# Antibody Fv design against a gammaproteobacterial SH3 domain-containing protein

Target sequence: MSDVSVVRGHKSDYPNPVSFEVGDRLLVGEQDTEYAGWVSITDPQGLVGWAPLDYIELADDGASGIALKPYSARELDVEPGERLTFKYEHCQWCWVEHKTRGAGWVPRECLGKA

Starting Fv, numbered sequentially along each chain: VH: EVQLVESGGGLVKPGGSLRLSCAASGFTISESSMSWVRQTPEKRLEWVATILKRSGATYFPDSVQGRFTISRDNAKNSLYLQMNSLRAEDTAVYYCARGGLLSYKNAKDSWGQGTTVTVSS VL: DIVMTQTPLSLSVTPGQPASISCKSSQSLVLGNEETFLNWYLQKPGQSPQLLIYLASNRYSGVPDRFSGSGSGTDFTLKISRVEAEDVGVYYCLQTLQFPYTFGGGTKVEIK

Predicted structure:
């Protein structure tokens, strides 16, 4: 775990992030062409968003799956110069924490060395 | 021909343990999600455990979580349910089910004949 | 947990007559306005359960076309267009939308 700084701003396009719990059924769509390892899903509330492919056991039909891990697609809005706590990275996105605004995803490319 | 044959049931005292087996033939057990389902004396059906074919991840309802485990032995083409800390309410006929109850297009679903577990003082 | 309620608890049917069984869920079983995670099973006397209908309306392989499933949201129906002697047994619905997977209480069908 290390302290990192924001080198390029990021704003979320998804005001209602998808989420799921272990064992939830999901609809599974296309893989992200910009960030490999992410897939479009429909969550139990009917929201559409992106989730890590590794968090999902795909059904043989290729159109549905079962959640293997809990997940939230919450993204964190960040501005250059901000300091964040880095937790982990999945396929070019980083789960990071802000001191007062909580945790969320930020693209790896928006983060620099501490 | 697909067959699922459960065994290992019997009479056990509360707090005891049993290991149920389900021998599969006619398909390769690792290529299917599998579940255990039990039928109580009142004829209610209850989901007990699932093992997913791809990940091998296992899931249980709260009523058995921490007491039961599900596993498979691919060399013996068999599914197992280890039941610990048994209680009177675990008394049931236990079925293994091919497909893990996950029915969708081209789903394969078949159930064994069941094995009876009785938990009684 | 999703509660599944079946009605009636039992029904007696003259051979050749239709039968209808209701299953209601405590929350919607539809995902993304596309798939409905509701199955129907029949347990004949002395046998294990067998799948009849999956995803609310699809007949499983080998199931006669006199069986049909319908419904969406929270209200589901299994219909048997002409009941035959081999159709006697207990019918169960099952939701597989989320853990824990839960069955209805069963509907016993008899010939009178």
């Amino acid at each position: 775990m290390s302290d990192v700084s924001v080198v390029r701003g990021h704003k979320s396009d998804y005001p209602n992030p998808v989420s799921f719990e272990v064992g939830d059924r999901l609809l599974v769509g296309e893989q992200d062409t910009e960030y490999a390892g992410w897939v479009s899903i429909t969550d139990p509330q009917g929201l559409v968003g992106w989730a890590p492919l590794d968090y999902i056991e795909l059904a043989d039909d290729g159109a549905s799956g079962i959640a293997l891990k809990p997940y939230s697609a919450r993204e964190l809005d960040v501005e250059p110069g901000e300091r964040l706590t880095f937790k982990y990275e999945h396929c070019q996105w980083c789960w990071v924490e802000h001191k007062t605004r909580g945790a969320g995803w930020v693209p790896r490319e928006c983060l620099g060395k501490a | 021909e697909v067959q699922l044959v459960e065994s290992g049931g019997g009479l056990v005292k509360p707090g005891g343990s049993l290991r149920l087996s389900c021998a599969a033939s006619g398909f390769t057990i690792s290529e299917s999600s599998m579940s255990w389902v039990r039928q109580t004396p009142e004829k209610r059906l209850e989901w007990v455990a699932t093992i997913l074919k791809r990940s091998g991840a296992t899931y249980f309802p709260d009523s058995v979580q921490g007491r039961f485990t599900i596993s498979r032995d691919n060399a013996k083409n068999s599914l197992y349910l280890q039941m610990n800390s048994l209680r009177a309410e675990d008394t049931a006929v236990y079925y293994c089910a091919r497909g893990g109850l996950l029915s969708y297009k081209n789903a394969k679903d078949s159930w064994g004949q069941g094995t009876t577990v009785t938990v009684s003082s | 947990d999703i509660v599944m309620t079946q009605t009636p608890l039992s029904l007696s049917v003259t051979p050749g007559q239709p039968a209808s069984i209701s299953c209601k869920s405590s929350q919607s079983l539809v995902l993304g306005n596309e798939e409905t995670f509701l199955n129907w099973y029949l347990q004949k006397p002395g046998q294990s359960p067998q799948l009849l209908i999956y995803l609310a309306s699809n007949r499983y392989s080998g199931v006669p076309d006199r069986f049909s499933g319908s419904g969406s949201g929270t209200d589901f129906t299994l219909k048997i267009s002409r009941v035959e002697a081999e159709d006697v047994g207990v019918y169960y619905c099952l939701q597989t939308l989320q853990f824990p997977y839960t069955f209805g209480g069963g509907t016993k069908v008899e010939i009178k």

All structures and binding outcomes here were computed rather than measured.

## Trial 1: heavy-chain S55N

The heavy-chain S55N variant was predicted to bind far less tightly than the starting design. In CDR-H2, S55 had hydrogen-bonded to target E57 through both backbone and side chain and rested against target L68. The variant had no reliable pose, so the larger amide may not have fitted.

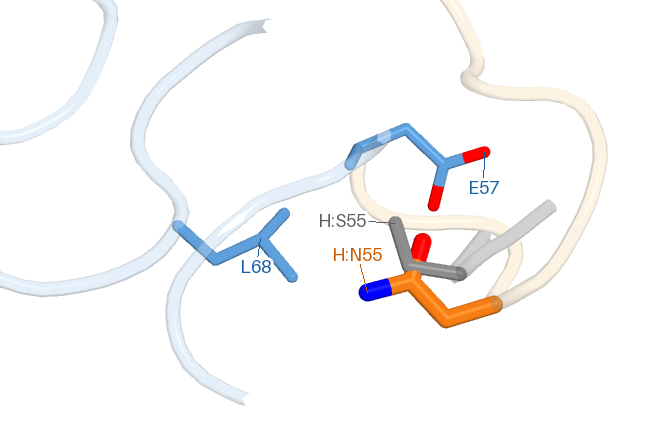
Heavy-chain S55N beside target E57 and L68, with the old side chain gray, the new one orange and target residues blue. These views use one predicted model apiece and draw its polar contacts as dashes; the description keeps to bonds found in a majority of the models.

## Trial 2: light-chain T96W + F99H

Light-chain T96W + F99H brought a predicted gain in binding and became the working design. In CDR-L3, W96 packed against target R25, where threonine had made hydrogen bonds. H99 traded packing on target G23 for a backbone hydrogen bond to target D24. Neither mutation was tested alone, so the credit belonged to the pair.

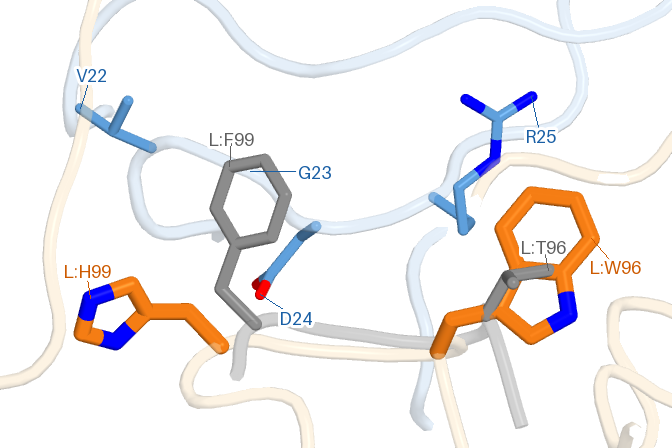
Light-chain T96W + F99H with target V22, G23, D24 and R25.

## Trial 3: light-chain W96N

With light-chain W96N, the modelled complex seemed about as tightly bound, and W96 stayed. Asparagine replaced the packing on target R25 with a backbone hydrogen bond, suggesting that a large ring was not essential.

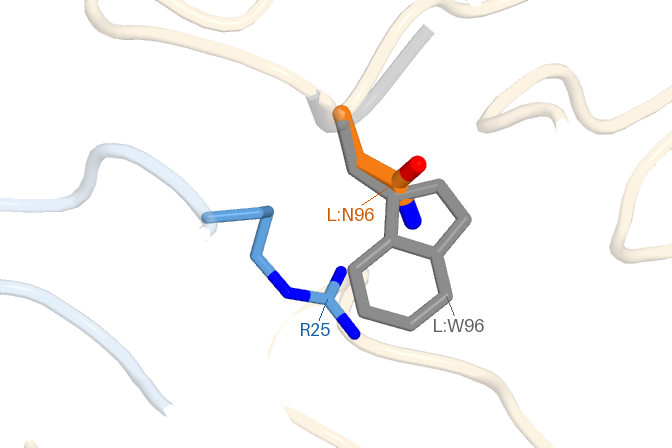
Light-chain W96N beside target R25.

## Trial 4: heavy-chain R54N

The heavy-chain R54N variant was expected to bind less tightly than the working design and was dropped. This CDR-H2 position kept its contacts with target E57 and added a hydrogen bond there, but lost a salt bridge to target D60 and a hydrogen bond to the target L58 backbone. A new salt bridge from heavy-chain K105 to target D61 apparently did not compensate.

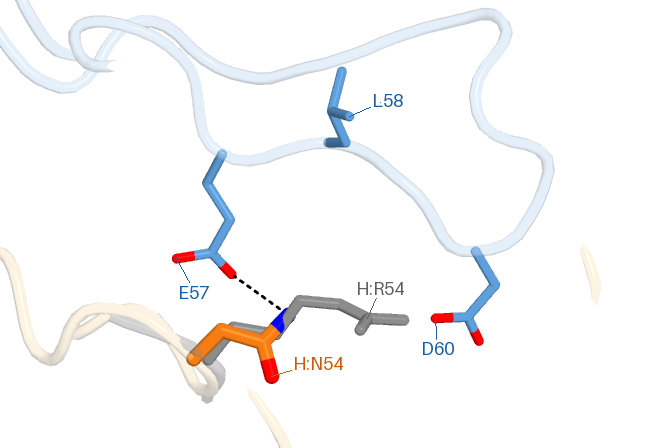
Heavy-chain R54N with target E57, L58 and D60.

## Trial 5: light-chain H99K

For light-chain H99K, the computed consequence was a loss in binding, so H99 remained. Both residues made the same backbone hydrogen bond to target D24, leaving the difference unexplained. Lysine formed no salt bridge despite the nearby acid.

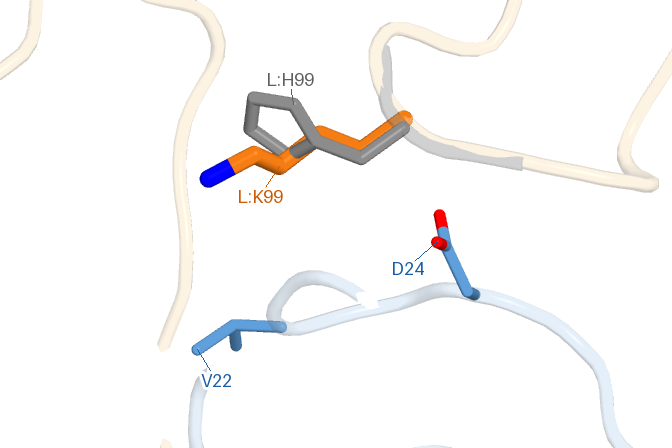
Light-chain H99K near target V22 and D24.

## Trial 6: heavy-chain Y104D

With heavy-chain Y104D, the modelled complex seemed more tightly bound, and the mutation joined the working design. In CDR-H3, tyrosine had packed on target A59, whereas aspartate sat close to target D60. Like charges normally repel, so these contacts did not account for the gain.

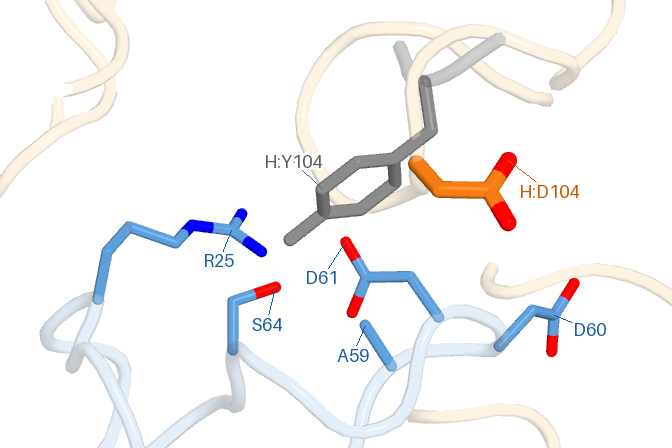
Heavy-chain Y104D with target R25, A59, D60, D61 and S64.

## Trial 7: light-chain L31F

The light-chain L31F variant was predicted to bind far less tightly and was discarded. In CDR-L1, leucine had packed on target R25, L26 and L27, and phenylalanine also reached target T42, D43 and P44. However, light-chain E34 lost its packing on target L27, while light-chain Q98 and Y101 lost hydrogen bonds to target Q45 and R25, respectively. The larger ring probably displaced its neighbors.

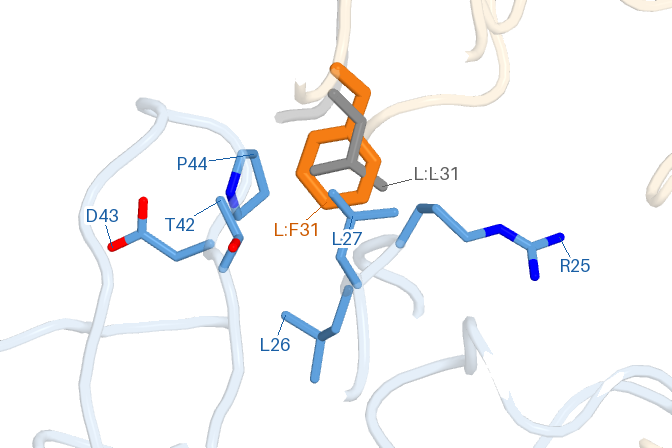
Light-chain L31F against target R25, L26, L27, T42, D43 and P44.

## Trial 8: light-chain E34K

Light-chain E34K made little difference to predicted binding and was not kept. Both residues packed on target L27 from CDR-L1, so the contact probably relied on the side chain's carbon stem more than its charge.

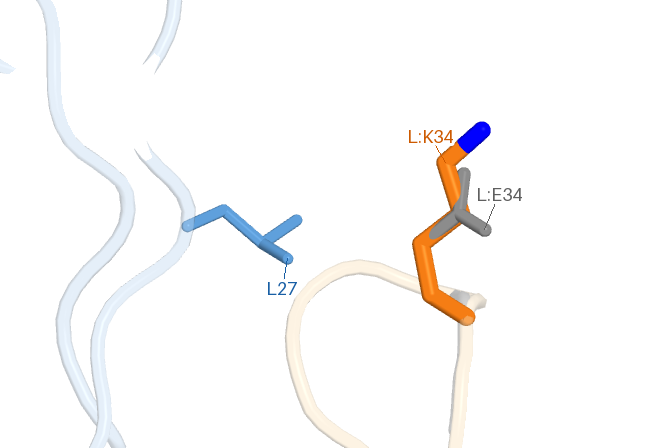
Light-chain E34K beside target L27.

## Trial 9: heavy-chain R54D + light-chain L31G

With heavy-chain R54D + light-chain L31G, the complex was predicted to be far more loosely bound, and neither mutation was kept. No dependable pose emerged. Aspartate could have repelled target E57 and D60, which arginine had contacted, while glycine removed the side chain that covered target R25, L26 and L27. Either or both could have been responsible.

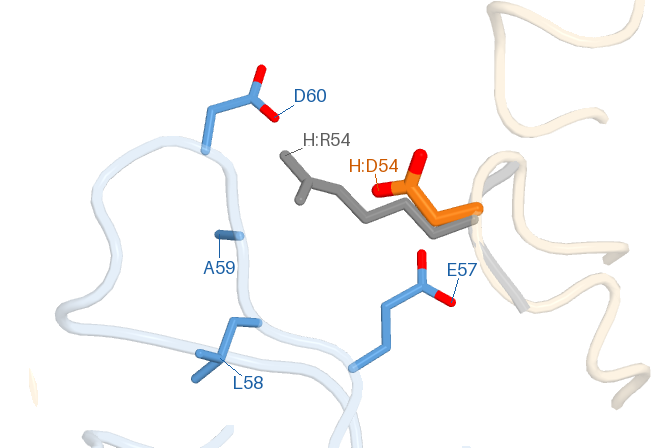
Heavy-chain R54D near target E57, L58, A59 and D60, with the variant laid onto the earlier design's pose.

## Trial 10: heavy-chain Y59S + light-chain L31I

The heavy-chain Y59S + light-chain L31I variant was expected to bind less tightly and was set aside. In CDR-H2, tyrosine had packed on target V22 and G23, but serine made no lasting contact. Isoleucine kept leucine's contacts and added target T42, while light-chain L97 and Q98 left target P44, and light-chain W96 lost a backbone hydrogen bond to target R25. The lost ring or isoleucine's different branching might have been the cause.

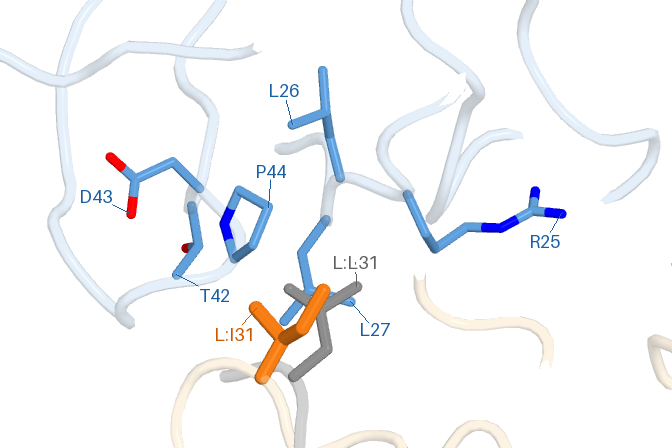
Light-chain L31I with target R25, L26, L27, T42, D43 and P44.

## Trial 11: light-chain W96N

Light-chain W96N, now alongside heavy-chain D104, again made little difference to predicted binding, and W96 stayed. Tryptophan had packed on target R25 and made a backbone hydrogen bond to it, whereas asparagine only grazed it. Light-chain Y101 also lost its bond to that arginine. The contacts did not reveal why these losses were tolerated.

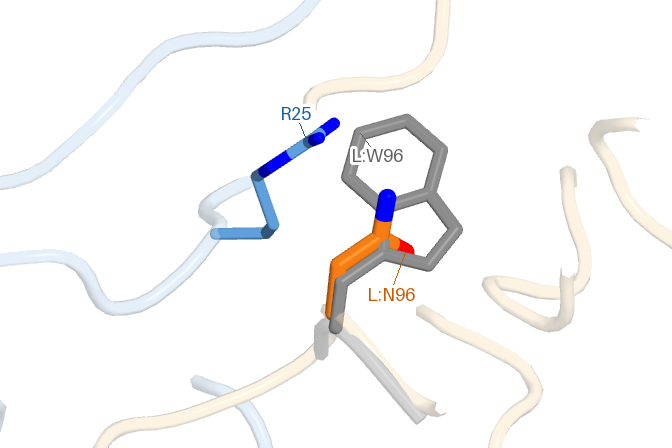
Light-chain W96N next to target R25.

## Trial 12: light-chain G32Y + Q98H

With light-chain G32Y + Q98H, the modelled complex seemed far more loosely bound, and the pair was dropped. In CDR-L1, glycine had only brushed target L27 and T42, whereas tyrosine packed on T42. In CDR-L3, position 98 switched from target P44 and Q45 to target E21 and D24. The loops may have been pushed out of place, though neither mutation could be singled out.

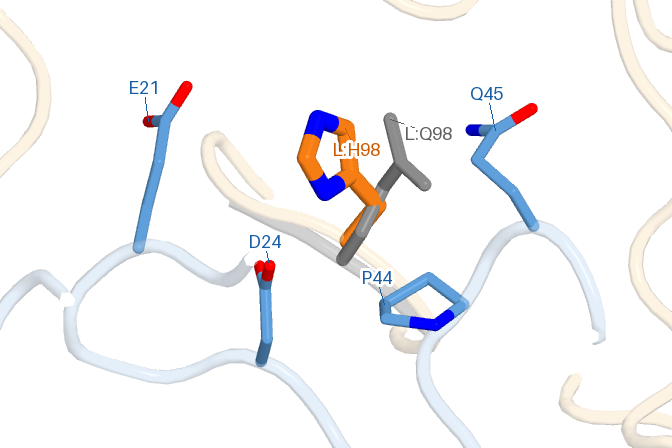
Light-chain Q98H with target E21, D24, P44 and Q45.

## Trial 13: heavy-chain L102E

The heavy-chain L102E variant was predicted to bind more tightly and became the working design. This CDR-H3 position exchanged a backbone hydrogen bond to target R25 for a salt bridge, plausibly a better match for arginine's positive charge. Heavy-chain D104 gained hydrogen bonds to the backbone of target D60 and D61, and heavy-chain K53 gained one to target E57. Meanwhile, heavy-chain R54 lost its salt bridge to target D60, and heavy-chain Y59 left target V22 and G23.

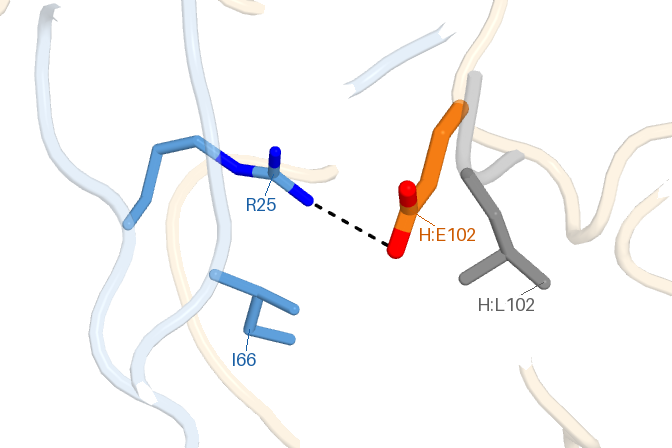
Heavy-chain L102E near target R25 and I66, with the old binder laid onto the new pose.

## Trial 14: light-chain E34L

Light-chain E34L left predicted binding about the same and was not adopted. Leucine packed on target L27 as glutamate had, again suggesting indifference to charge here.

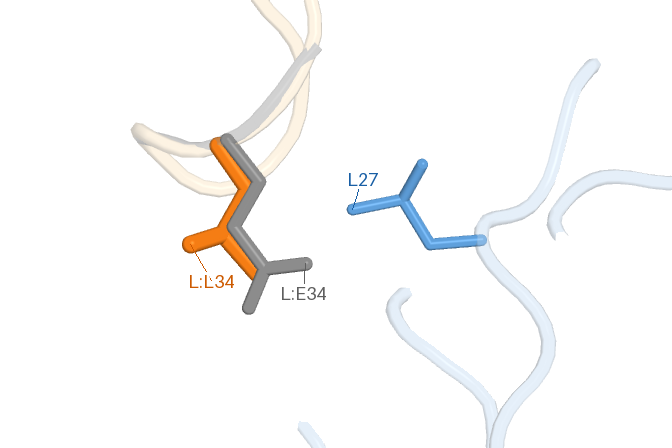
Light-chain E34L beside target L27.

## Trial 15: heavy-chain R54L

With heavy-chain R54L, the modelled complex seemed about as tightly bound, and R54 remained. Leucine preserved the packing and backbone hydrogen bond to target E57. Arginine's salt bridge to target D60 had already gone, which may explain why losing the charge was tolerated here but not in R54N.

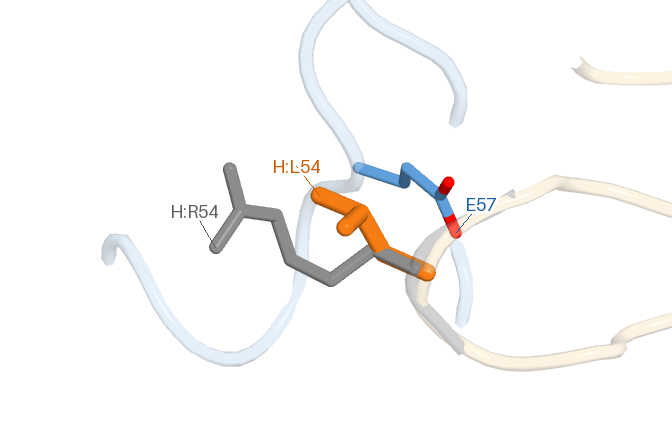
Heavy-chain R54L beside target E57.

## Final design

The best design carried heavy-chain Y104D + L102E and light-chain T96W + F99H. It was predicted to bind far better than the start, with moderate confidence in the modelled interface.

Final sequence: VH: EVQLVESGGGLVKPGGSLRLSCAASGFTISESSMSWVRQTPEKRLEWVATILKRSGATYFPDSVQGRFTISRDNAKNSLYLQMNSLRAEDTAVYYCARGGLESDKNAKDSWGQGTTVTVSS VL: DIVMTQTPLSLSVTPGQPASISCKSSQSLVLGNEETFLNWYLQKPGQSPQLLIYLASNRYSGVPDRFSGSGSGTDFTLKISRVEAEDVGVYYCLQWLQHPYTFGGGTKVEIK

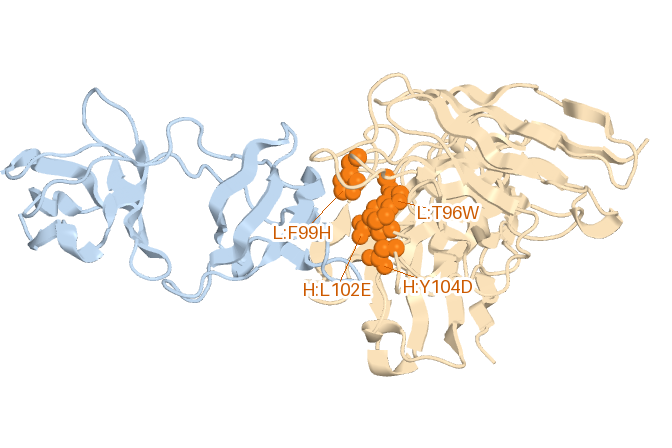
The final complex, with the target pale blue, the binder pale orange and side chains that differ from the start as orange spheres.

## What the predictions favored

Target R25 anchored one side of the interface. The predictions favored an acid facing it at heavy-chain 102, with light-chain L31, F37, W96, L97 and Y101 around it. Leucine suited light-chain 31, where phenylalanine fared far worse despite touching more of the target. Light-chain 96 also accepted asparagine, position 99 preferred histidine to lysine, and position 34 accepted acidic, basic or nonpolar side chains against target L27.

Along the acidic stretch at target E57, D60 and D61, the predictions favored a small hydroxyl at heavy-chain 55 and aspartate at heavy-chain 104, which eventually bonded to the target backbone. Heavy-chain K53 retained a salt bridge to target D60, while heavy-chain 54 worked as arginine or, in the final background, leucine.

The predictions argued against asparagine at heavy-chain 54 or 55, extra bulk at light-chain 31, and the three discarded pairs, whose individual effects remained unresolved.